# Charge and packing at an antibody interface with a UPF0033 protein

A surface rich in charged side chains is difficult to bind, because each charge that gives up its water needs a suitable partner in return. This site on the UPF0033 domain-containing protein from Vulcanisaeta poses that problem, mixing acidic and basic groups with a little exposed hydrocarbon. The binder is an antibody Fv. All structures and outcomes described here are computed, and remain plausible predictions that no measurement has checked.

Target sequence: MRVGELTVDLRGIGCPYGSTLAIQNFRDAPVGSVITFILDDEECYLTLKRLFPLLGQRVIKTEEQNKVYKLSVLKVRFF

Starting design: VH: QVQLVQSGAEVKKPGASVKVSCKASGYILIMRILHWVRQAPGQGLEWMGYIYALVDTTKYNEKFRGKATMTSDTSASTAYMELSSLRSDDTAVYYCARAYSGGYYFAYWGQGTTVTVSS VL: DIVMTQSPSTLSASVGDRVTITCKASQDISNDVAWYQQKPGKAPKLLISDASTLESGVPSRFSGSGSGTEFTLTISSLQPDDFATYFCQQYYVKKYTFGQGTKLEIK

Structure prediction before any mutation:
């Protein structure tokens, strides 16, 4: 996987499985990547939005439109 | 099994405040969004907002911003909703409710707390 | 706000009747509708989600249909336990709104 931007579409997947998949995809990305998660579960979105900063990563963009949430996270450290 | 048990009925005078509690069992309170819904006498249901204790987030229906304050005590597995500056039109049954999967519609309800505001 | 308008406000019917309750949305809300039953002095009980998905444990005589702006709840053969007030709810937007209710009374 190249350093750059990755989009992970998690719509149709509820919590907690959706957040598990988000973490797995983020872990597999190289440091320096921006990973954008697309979610339709508000609990998963709010949880991940809190979780990534706690893991020392940088949330760089959030979008909430209707019941679609986009969370863009810069991987700033190995995880 | 999930249970939401609310505090008992309250009778208050205009200008007072009231704090309704909702004790959760059968799940960990902070792990799910908990909603508050009111029902005025003989009327329909009105969504007031929610609290998501895991991430210290509250969201209010704009109609109730400044009127309602939602908090929780995670060690007691209890959520609270405080209504301030009570008026007679705050008379209603107040429910806590937990959304089913996805956070959108309510599969679990407390038994309701009647708040009566009268002179 | 998305306004949910129910009809009729009151419905009188007999055991064994087929009844239909309608909920109209002020805009297209896809299938983001839930239906609830409420008996006097009790909290609402979820019957149907996503316009037509029956909640576990709800009798099969209940069904829901519709999409877009018009939704129906149907009870195919009324039982004594079905006399209650029924509400629809939209969750297309996060400011959830409910219909005003339909009271189903014994004739």
């Amino acid at each position: 996987m190249r350093v750059g931007e990755l989009t992970v579409d998690l719509r149709g997947i509820g919590c907690p499985y959706g957040s598990t998949l988000a973490i797995q995809n983020f872990r597999d990305a190289p440091v320096g990547s921006v990973i954008t998660f697309i979610l339709d579960d508000e609990e998963c979105y709010l949880t991940l939005k809190r979780l990534f900063p706690l893991l020392g990563q940088r949330v760089i963009k959030t979008e909430e439109q209707n019941k679609v949430y986009k969370l863009s996270v810069l991987k700033v450290r190995f995880f | 099994q999930v249970q939401l048990v609310q505090s008992g009925a309250e009778v208050k005078k205009p200008g007072a405040s009231v704090k309704v509690s909702c004790k959760a069992s059968g799940y960990i309170l902070i792990m799910r969004i908990l909603h508050w819904v009111r029902q005025a006498p003989g009327q329909g249901l009105e969504w007031m907002g929610y609290i998501y204790a895991l991430v210290d987030t509250t969201k209010y229906n704009e109609k109730f911003r400044g009127k309602a304050t939602m908090t929780s005590d995670t060690s007691a597995s209890t959520a609270y909703m405080e209504l301030s500056s009570l008026r007679s039109d705050d008379t209603a049954v107040y429910y806590c409710a937990r959304a089913y999967s996805g956070g959108y519609y309510f599969a679990y309800w407390g038994q309701g707390t009647t708040v009566t505001v009268s002179s | 706000d998305i306004v949910m308008t129910q009809s009729p406000s009151t419905l009188s019917a007999s055991v064994g009747d087929r009844v239909t309750i309608t909920c109209k949305a002020s805009q297209d809300i896809s299938n983001d509708v839930a239906w609830y039953q409420q008996k006097p002095g009790k909290a609402p009980k979820l019957l149907i989600s996503d316009a037509s998905t029956l909640e576990s444990g709800v009798p099969s005589r209940f069904s829901g249909s519709g999409s877009g702006t018009e939704f129906t709840l149907t009870i195919s053969s009324l039982q004594p336990d079905d006399f209650a007030t029924y509400f629809c709810q939209q969750y297309y937007v996060k400011k959830y709104t409910f219909g005003q209710g339909t009271k189903l009374e014994i004739k």

Numbering runs sequentially along each chain. Binder residues are marked heavy or light, and all others belong to the target.

A target helix presents E42, E43, L46, T47 and R50, accompanied by E64 on a strand and C15, D40, N66 and K67 in loops. In the starting model, heavy R32 forms a salt bridge with E43, light D32 with K67, and light K94 with E42 and E64. Heavy I33, Y50, Y52, L54 and V55 lie against the helix, while heavy Y104 reaches D40 and K67. Each round modifies the best design so far, called the incumbent, and is judged against it.

## 1. Heavy L29F + heavy S101K + light Y92L

This variant is predicted to gain a great deal of affinity. In CDR-H3, heavy S101 has no lasting contact, whereas the longer lysine donates a hydrogen bond to the backbone of C15. In CDR-L3, light Y92 only grazes N66 and K67, while leucine settles against N66. Heavy position 29, in CDR-H1, stays out of contact.

Elsewhere, heavy Y50 gains packing with L46 and heavy K59 pairs with E64, although light Y91 loses its backbone hydrogen bond to K67. This round alone cannot apportion the credit. All three mutations are carried forward.

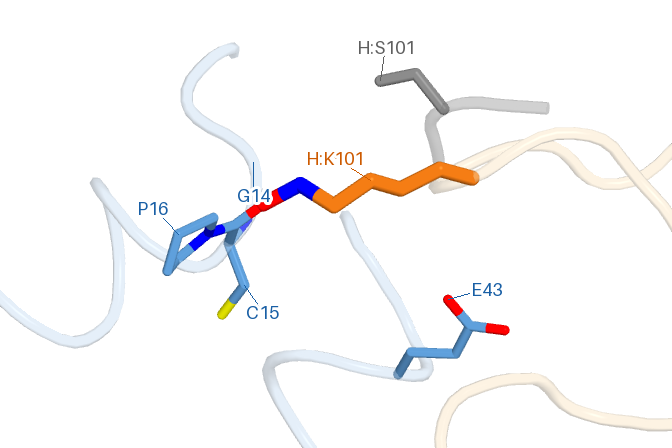
Heavy S101K near target G14, C15, P16 and E43, with the old side chain gray, the new one orange and target residues blue. Each close-up shows one of several predicted models, with close polar atoms joined by dashes; the text counts only contacts that most of the models share.

## 2. Heavy R32Y + heavy T57N

With these mutations, the Fv is expected to bind far more loosely. Heavy R32, in CDR-H1, offers E43 a positive charge that tyrosine cannot supply, while heavy T57, in CDR-H2, only brushes L46. The variant has no reliable pose, so its contacts are unknown. Loss of the salt bridge is a reasonable but unisolated explanation, and the incumbent stands.

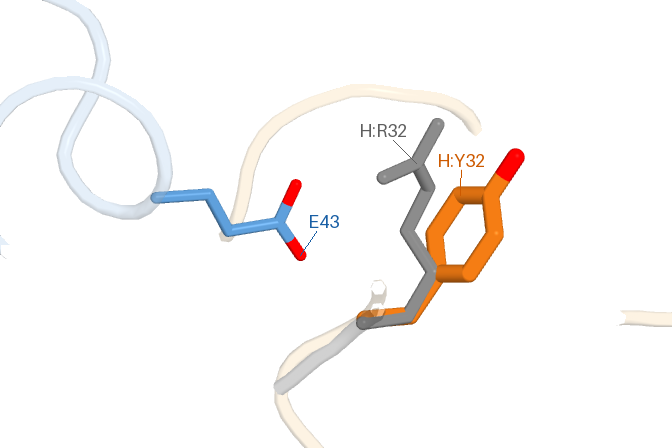
Heavy R32Y beside target E43, with the variant laid onto the incumbent's pose.

## 3. Heavy R32Y + heavy V55M

If these mutations were made, binding would be expected to suffer severely. The modelled Fv sits differently, with heavy Y32 resting on Q24 where arginine had paired with E43. In CDR-H2, heavy V55 lies against L46 and R50, but methionine meets C15, P16 and T47. This packing apparently fails to compensate for the original arrangement. Suspicion again falls on the missing arginine, although the longer methionine may contribute. Neither mutation is kept.

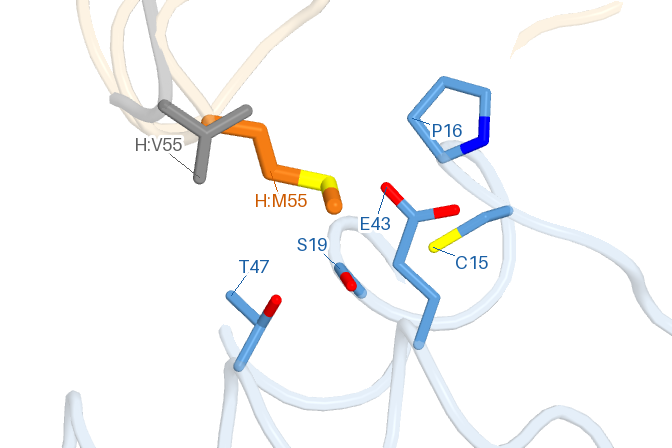
Heavy V55M near target C15, P16, S19, E43 and T47, with the incumbent laid onto the new pose.

## 4. Heavy G103K

Relative to the incumbent, heavy G103K strengthens the predicted association. Neither residue at this CDR-H3 position makes a steady target contact, so contacts do not explain the gain. Lysine might restrict a flexible loop or favor approach to the acidic residues of the site. It joins the incumbent.

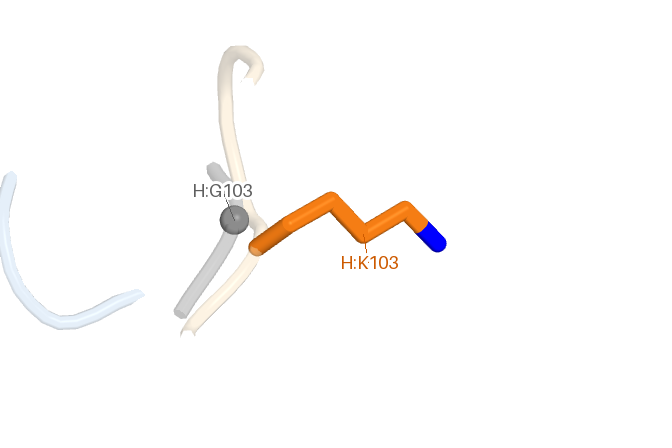
Heavy G103K, with no target residue near enough to be drawn.

## 5. Heavy Y50M + heavy Y52D

In predicted binding, this pair makes the Fv far inferior to the incumbent. Both CDR-H2 tyrosines combine packing with a hydrogen bond: heavy Y50 covers E42 and L46 and bonds to E42, while heavy Y52 covers E43 and L46 and bonds to T47. No dependable pose emerges for the variant. Removing both rings and placing a carboxylate near E43 probably undermines recognition of the helix. The tyrosines stay.

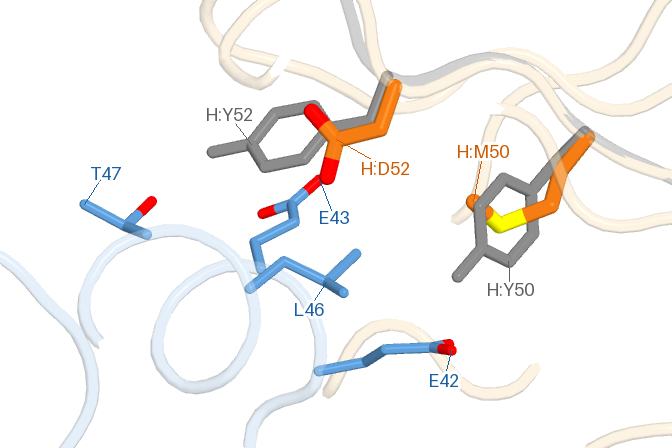
Heavy Y50M + heavy Y52D near target E42, E43, L46 and T47, with the variant laid onto the incumbent's pose.

## 6. Light V93S

The light V93S variant loses predicted affinity. Valine and serine alike make only glancing contact with N66, but neighboring light K94 loses its salt bridge to E42. The branched valine may help hold CDR-L3 in a shape that positions this lysine, and it is retained.

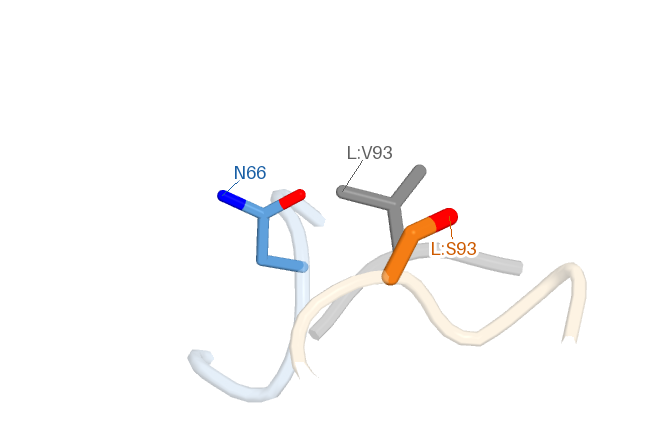
Light V93S beside target N66.

## 7. Heavy K101S

With heavy K101S, the Fv is modelled to bind more loosely. Returning to the starting serine removes the hydrogen bond to the C15 backbone and leaves no steady contact. This isolates one mutation from round 1 and supports a contribution from lysine, presumably through its reach and perhaps its charge. The incumbent keeps heavy K101.

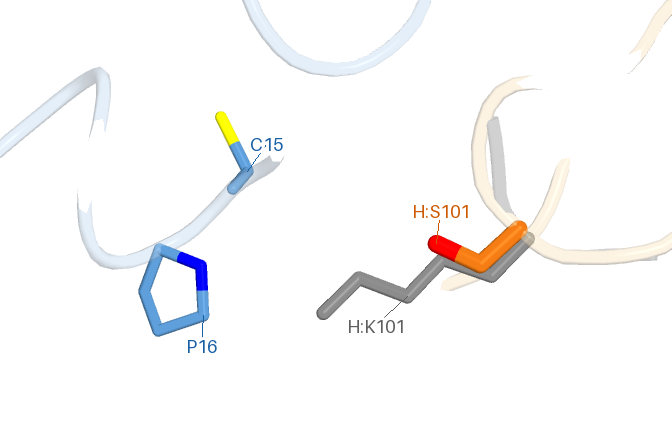
Heavy K101S near target C15 and P16.

## 8. Light Y91W + light L92K

Making these mutations would, by prediction, greatly compromise binding. In CDR-L3, light W91 packs against K67, which the tyrosine scarcely meets. Light K92, however, only skims N66 and K67, giving up the leucine's packing on N66. A positive charge near K67 may be unfavorable, or the larger ring may be difficult to accommodate. The effects cannot be separated, and both mutations are dropped.

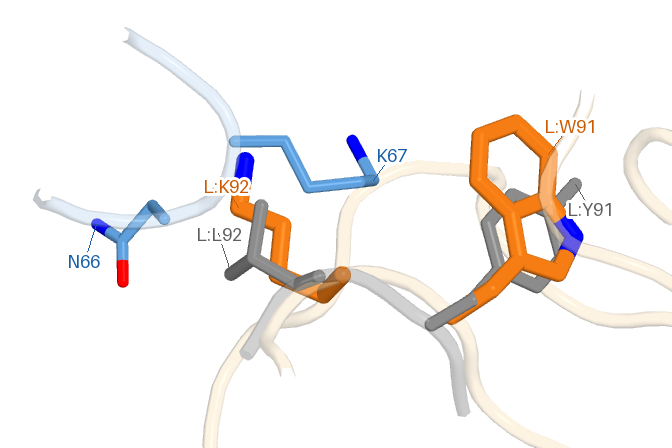
Light Y91W + light L92K beside target N66 and K67.

## 9. Heavy Y52F + heavy K101S

Relative to the incumbent, this pair weakens the computed association. Heavy F52 preserves packing on E43 and L46 but lacks the hydroxyl that bonds to T47. Heavy S101 retains only marginal contact with C15 in place of a hydrogen bond. Since heavy K101S is unfavorable alone, the cost of losing the hydroxyl is uncertain. The incumbent is unchanged.

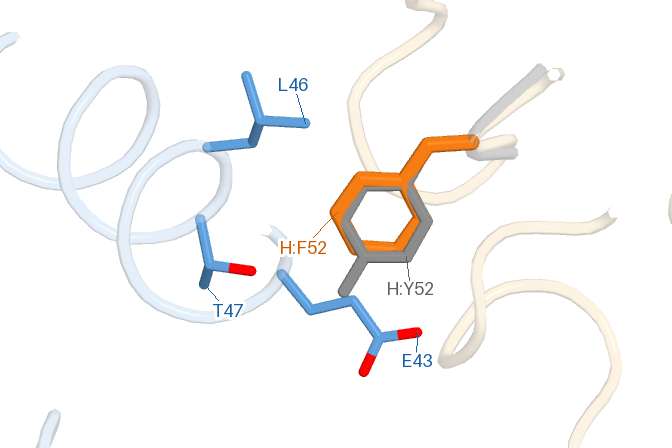
Heavy Y52F near target E43, L46 and T47.

## 10. Heavy I30A + light K95P

In expected binding, these mutations make the Fv superior to the incumbent. Neither heavy position 30, in CDR-H1, nor light position 95, in CDR-L3, contacts the target steadily before or after, leaving the gain unexplained by contacts. Proline could stiffen the loop beside light K94, but the smaller alanine could matter too. Both are carried forward.

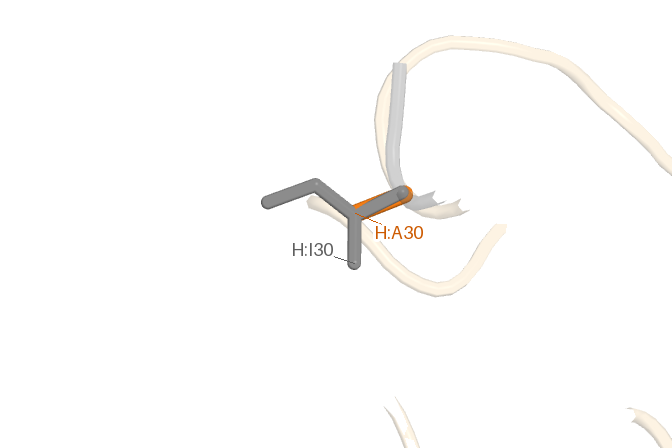
Heavy I30A, with no target residue near enough to be drawn.

## 11. Heavy Y104S + light Y96P

This variant suffers a large loss of predicted affinity. Heavy Y104, in CDR-H3, hydrogen bonds to the backbone of D40 and E42 and lies against E42 and K67; serine does none of this. Proline in CDR-L3 removes the faint contact of light Y96 with E42. The bond from heavy K101 to C15 and the salt bridge from light K94 to E64 also disappear, suggesting a wider disturbance. Neither mutation is adopted.

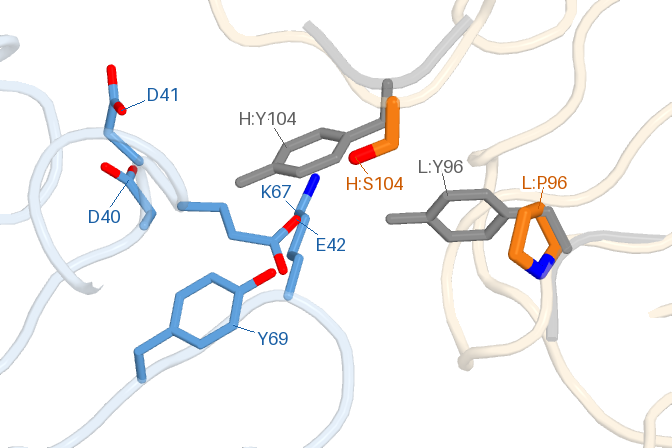
Heavy Y104S + light Y96P near target D40, D41, E42, K67 and Y69.

## 12. Heavy Y104S + light Y91F

With this pair, the Fv is predicted to hold the target far more loosely. Heavy S104 again loses the tyrosine's contacts, and light K94 again parts from E64. Light F91 grazes K67 much as tyrosine does. The shared mutation in rounds 11 and 12 points to heavy Y104 as an anchor, although it is not changed alone. The incumbent remains.

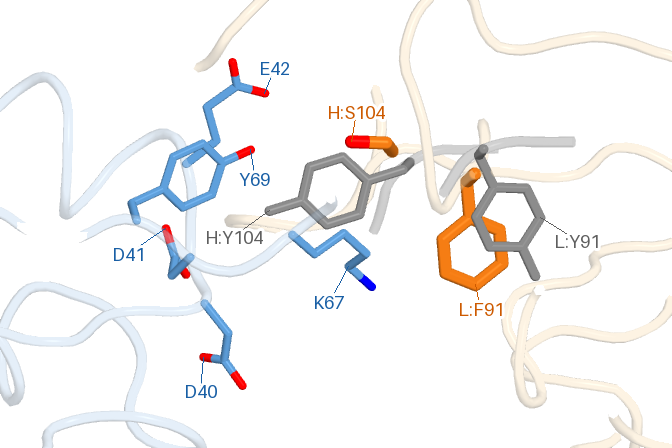
Heavy Y104S + light Y91F near target D40, D41, E42, K67 and Y69.

## 13. Heavy R32N + light D32E

If these mutations were made, binding would be expected to deteriorate sharply. Both alter salt bridges, those of heavy R32 with E43 and of light D32, in CDR-L1, with K67. Asparagine removes a charge, while glutamate keeps one on a longer side chain. The variant cannot be placed with confidence. The result fits a need for the arginine but says little about glutamate alone, and neither mutation is retained.

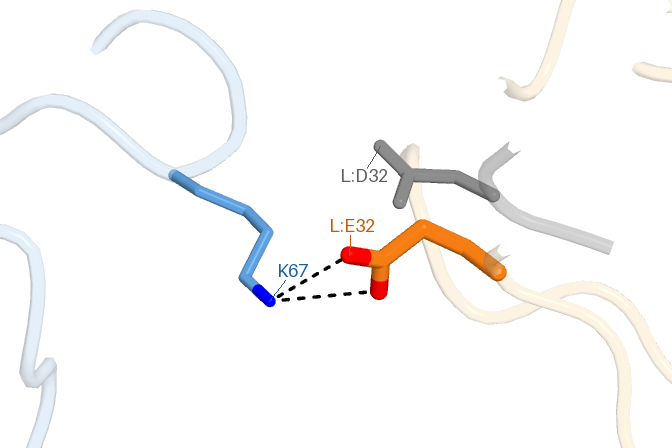
Light D32E beside target K67.

## 14. Heavy Y52H

Relative to the incumbent, heavy Y52H greatly weakens the modelled association. Tyrosine packs against E43 and L46 and bonds to T47, whereas the histidine variant yields no trustworthy pose. Because phenylalanine preserves the packing in round 9, a large, fairly nonpolar ring appears important here, and the smaller, more polar imidazole seems inadequate. Heavy Y52 stays.

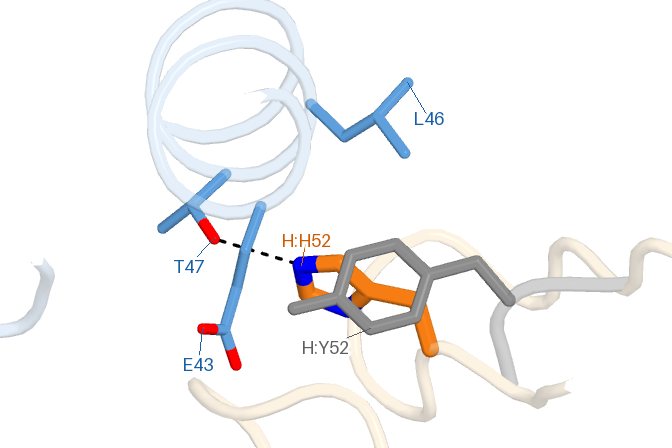
Heavy Y52H near target E43, L46 and T47.

## 15. Heavy D56S

In predicted binding, heavy D56S leaves the Fv about on par with the incumbent. This CDR-H2 aspartate only brushes R50, and serine makes no lasting contact. Despite their opposite charges, the two original residues form no salt bridge, which may explain the indifference. The mutation is not carried forward.

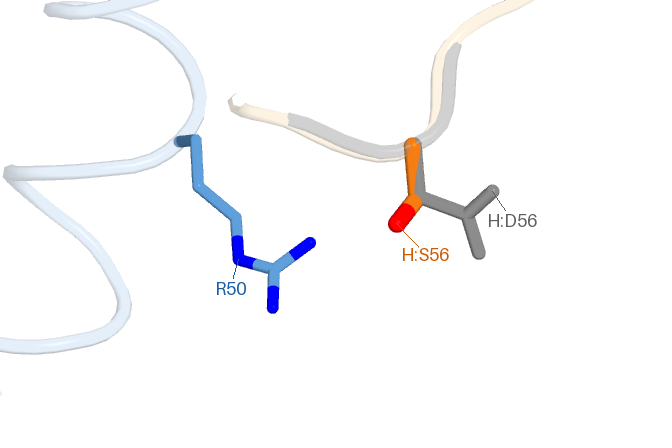
Heavy D56S beside target R50.

## What the predictions favor

The best design in the series is the incumbent from round 10, with far better predicted binding than the start. It carries heavy L29F + I30A + S101K + G103K and light Y92L + K95P.

Final design: VH: QVQLVQSGAEVKKPGASVKVSCKASGYIFAMRILHWVRQAPGQGLEWMGYIYALVDTTKYNEKFRGKATMTSDTSASTAYMELSSLRSDDTAVYYCARAYKGKYYFAYWGQGTTVTVSS VL: DIVMTQSPSTLSASVGDRVTITCKASQDISNDVAWYQQKPGKAPKLLISDASTLESGVPSRFSGSGSGTEFTLTISSLQPDDFATYFCQQYLVKPYTFGQGTKLEIK

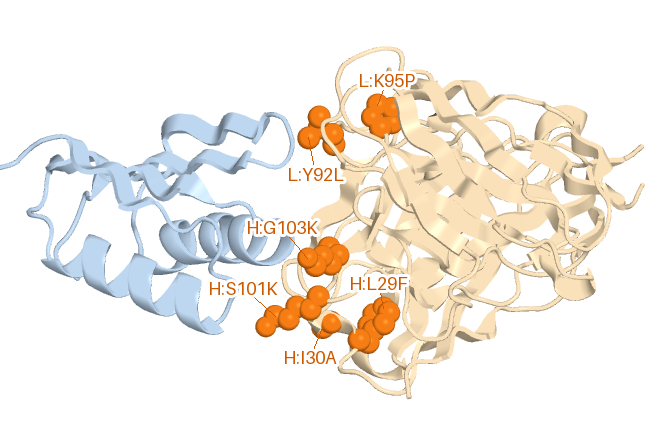
The final complex, with the target pale blue, the binder pale orange and side chains that differ from the start as orange spheres.

The predictions favor complementary charges around aromatic packing. The charges are heavy R32 facing E43, light K94 facing E42 and E64, and light D32 facing K67. Tyrosines at heavy 50, 52 and 104 supply both broad contact and hydrogen bonds. Aliphatic side chains complete the fit, with heavy I33 and V55 on the helix and light L92 on N66, while lysine at heavy 101 reaches the C15 backbone. Light V93, heavy K103 and the combination of heavy A30 with light P95 are also favored, perhaps indirectly.

The same predictions argue against uncharged replacements for heavy R32, smaller polar residues at heavy 52 or 104, serine at heavy 101 or light 93, and light Y91W + L92K. Several of these cautions rest on paired mutations, so the firmest concern the isolated changes heavy Y52H, heavy K101S and light V93S.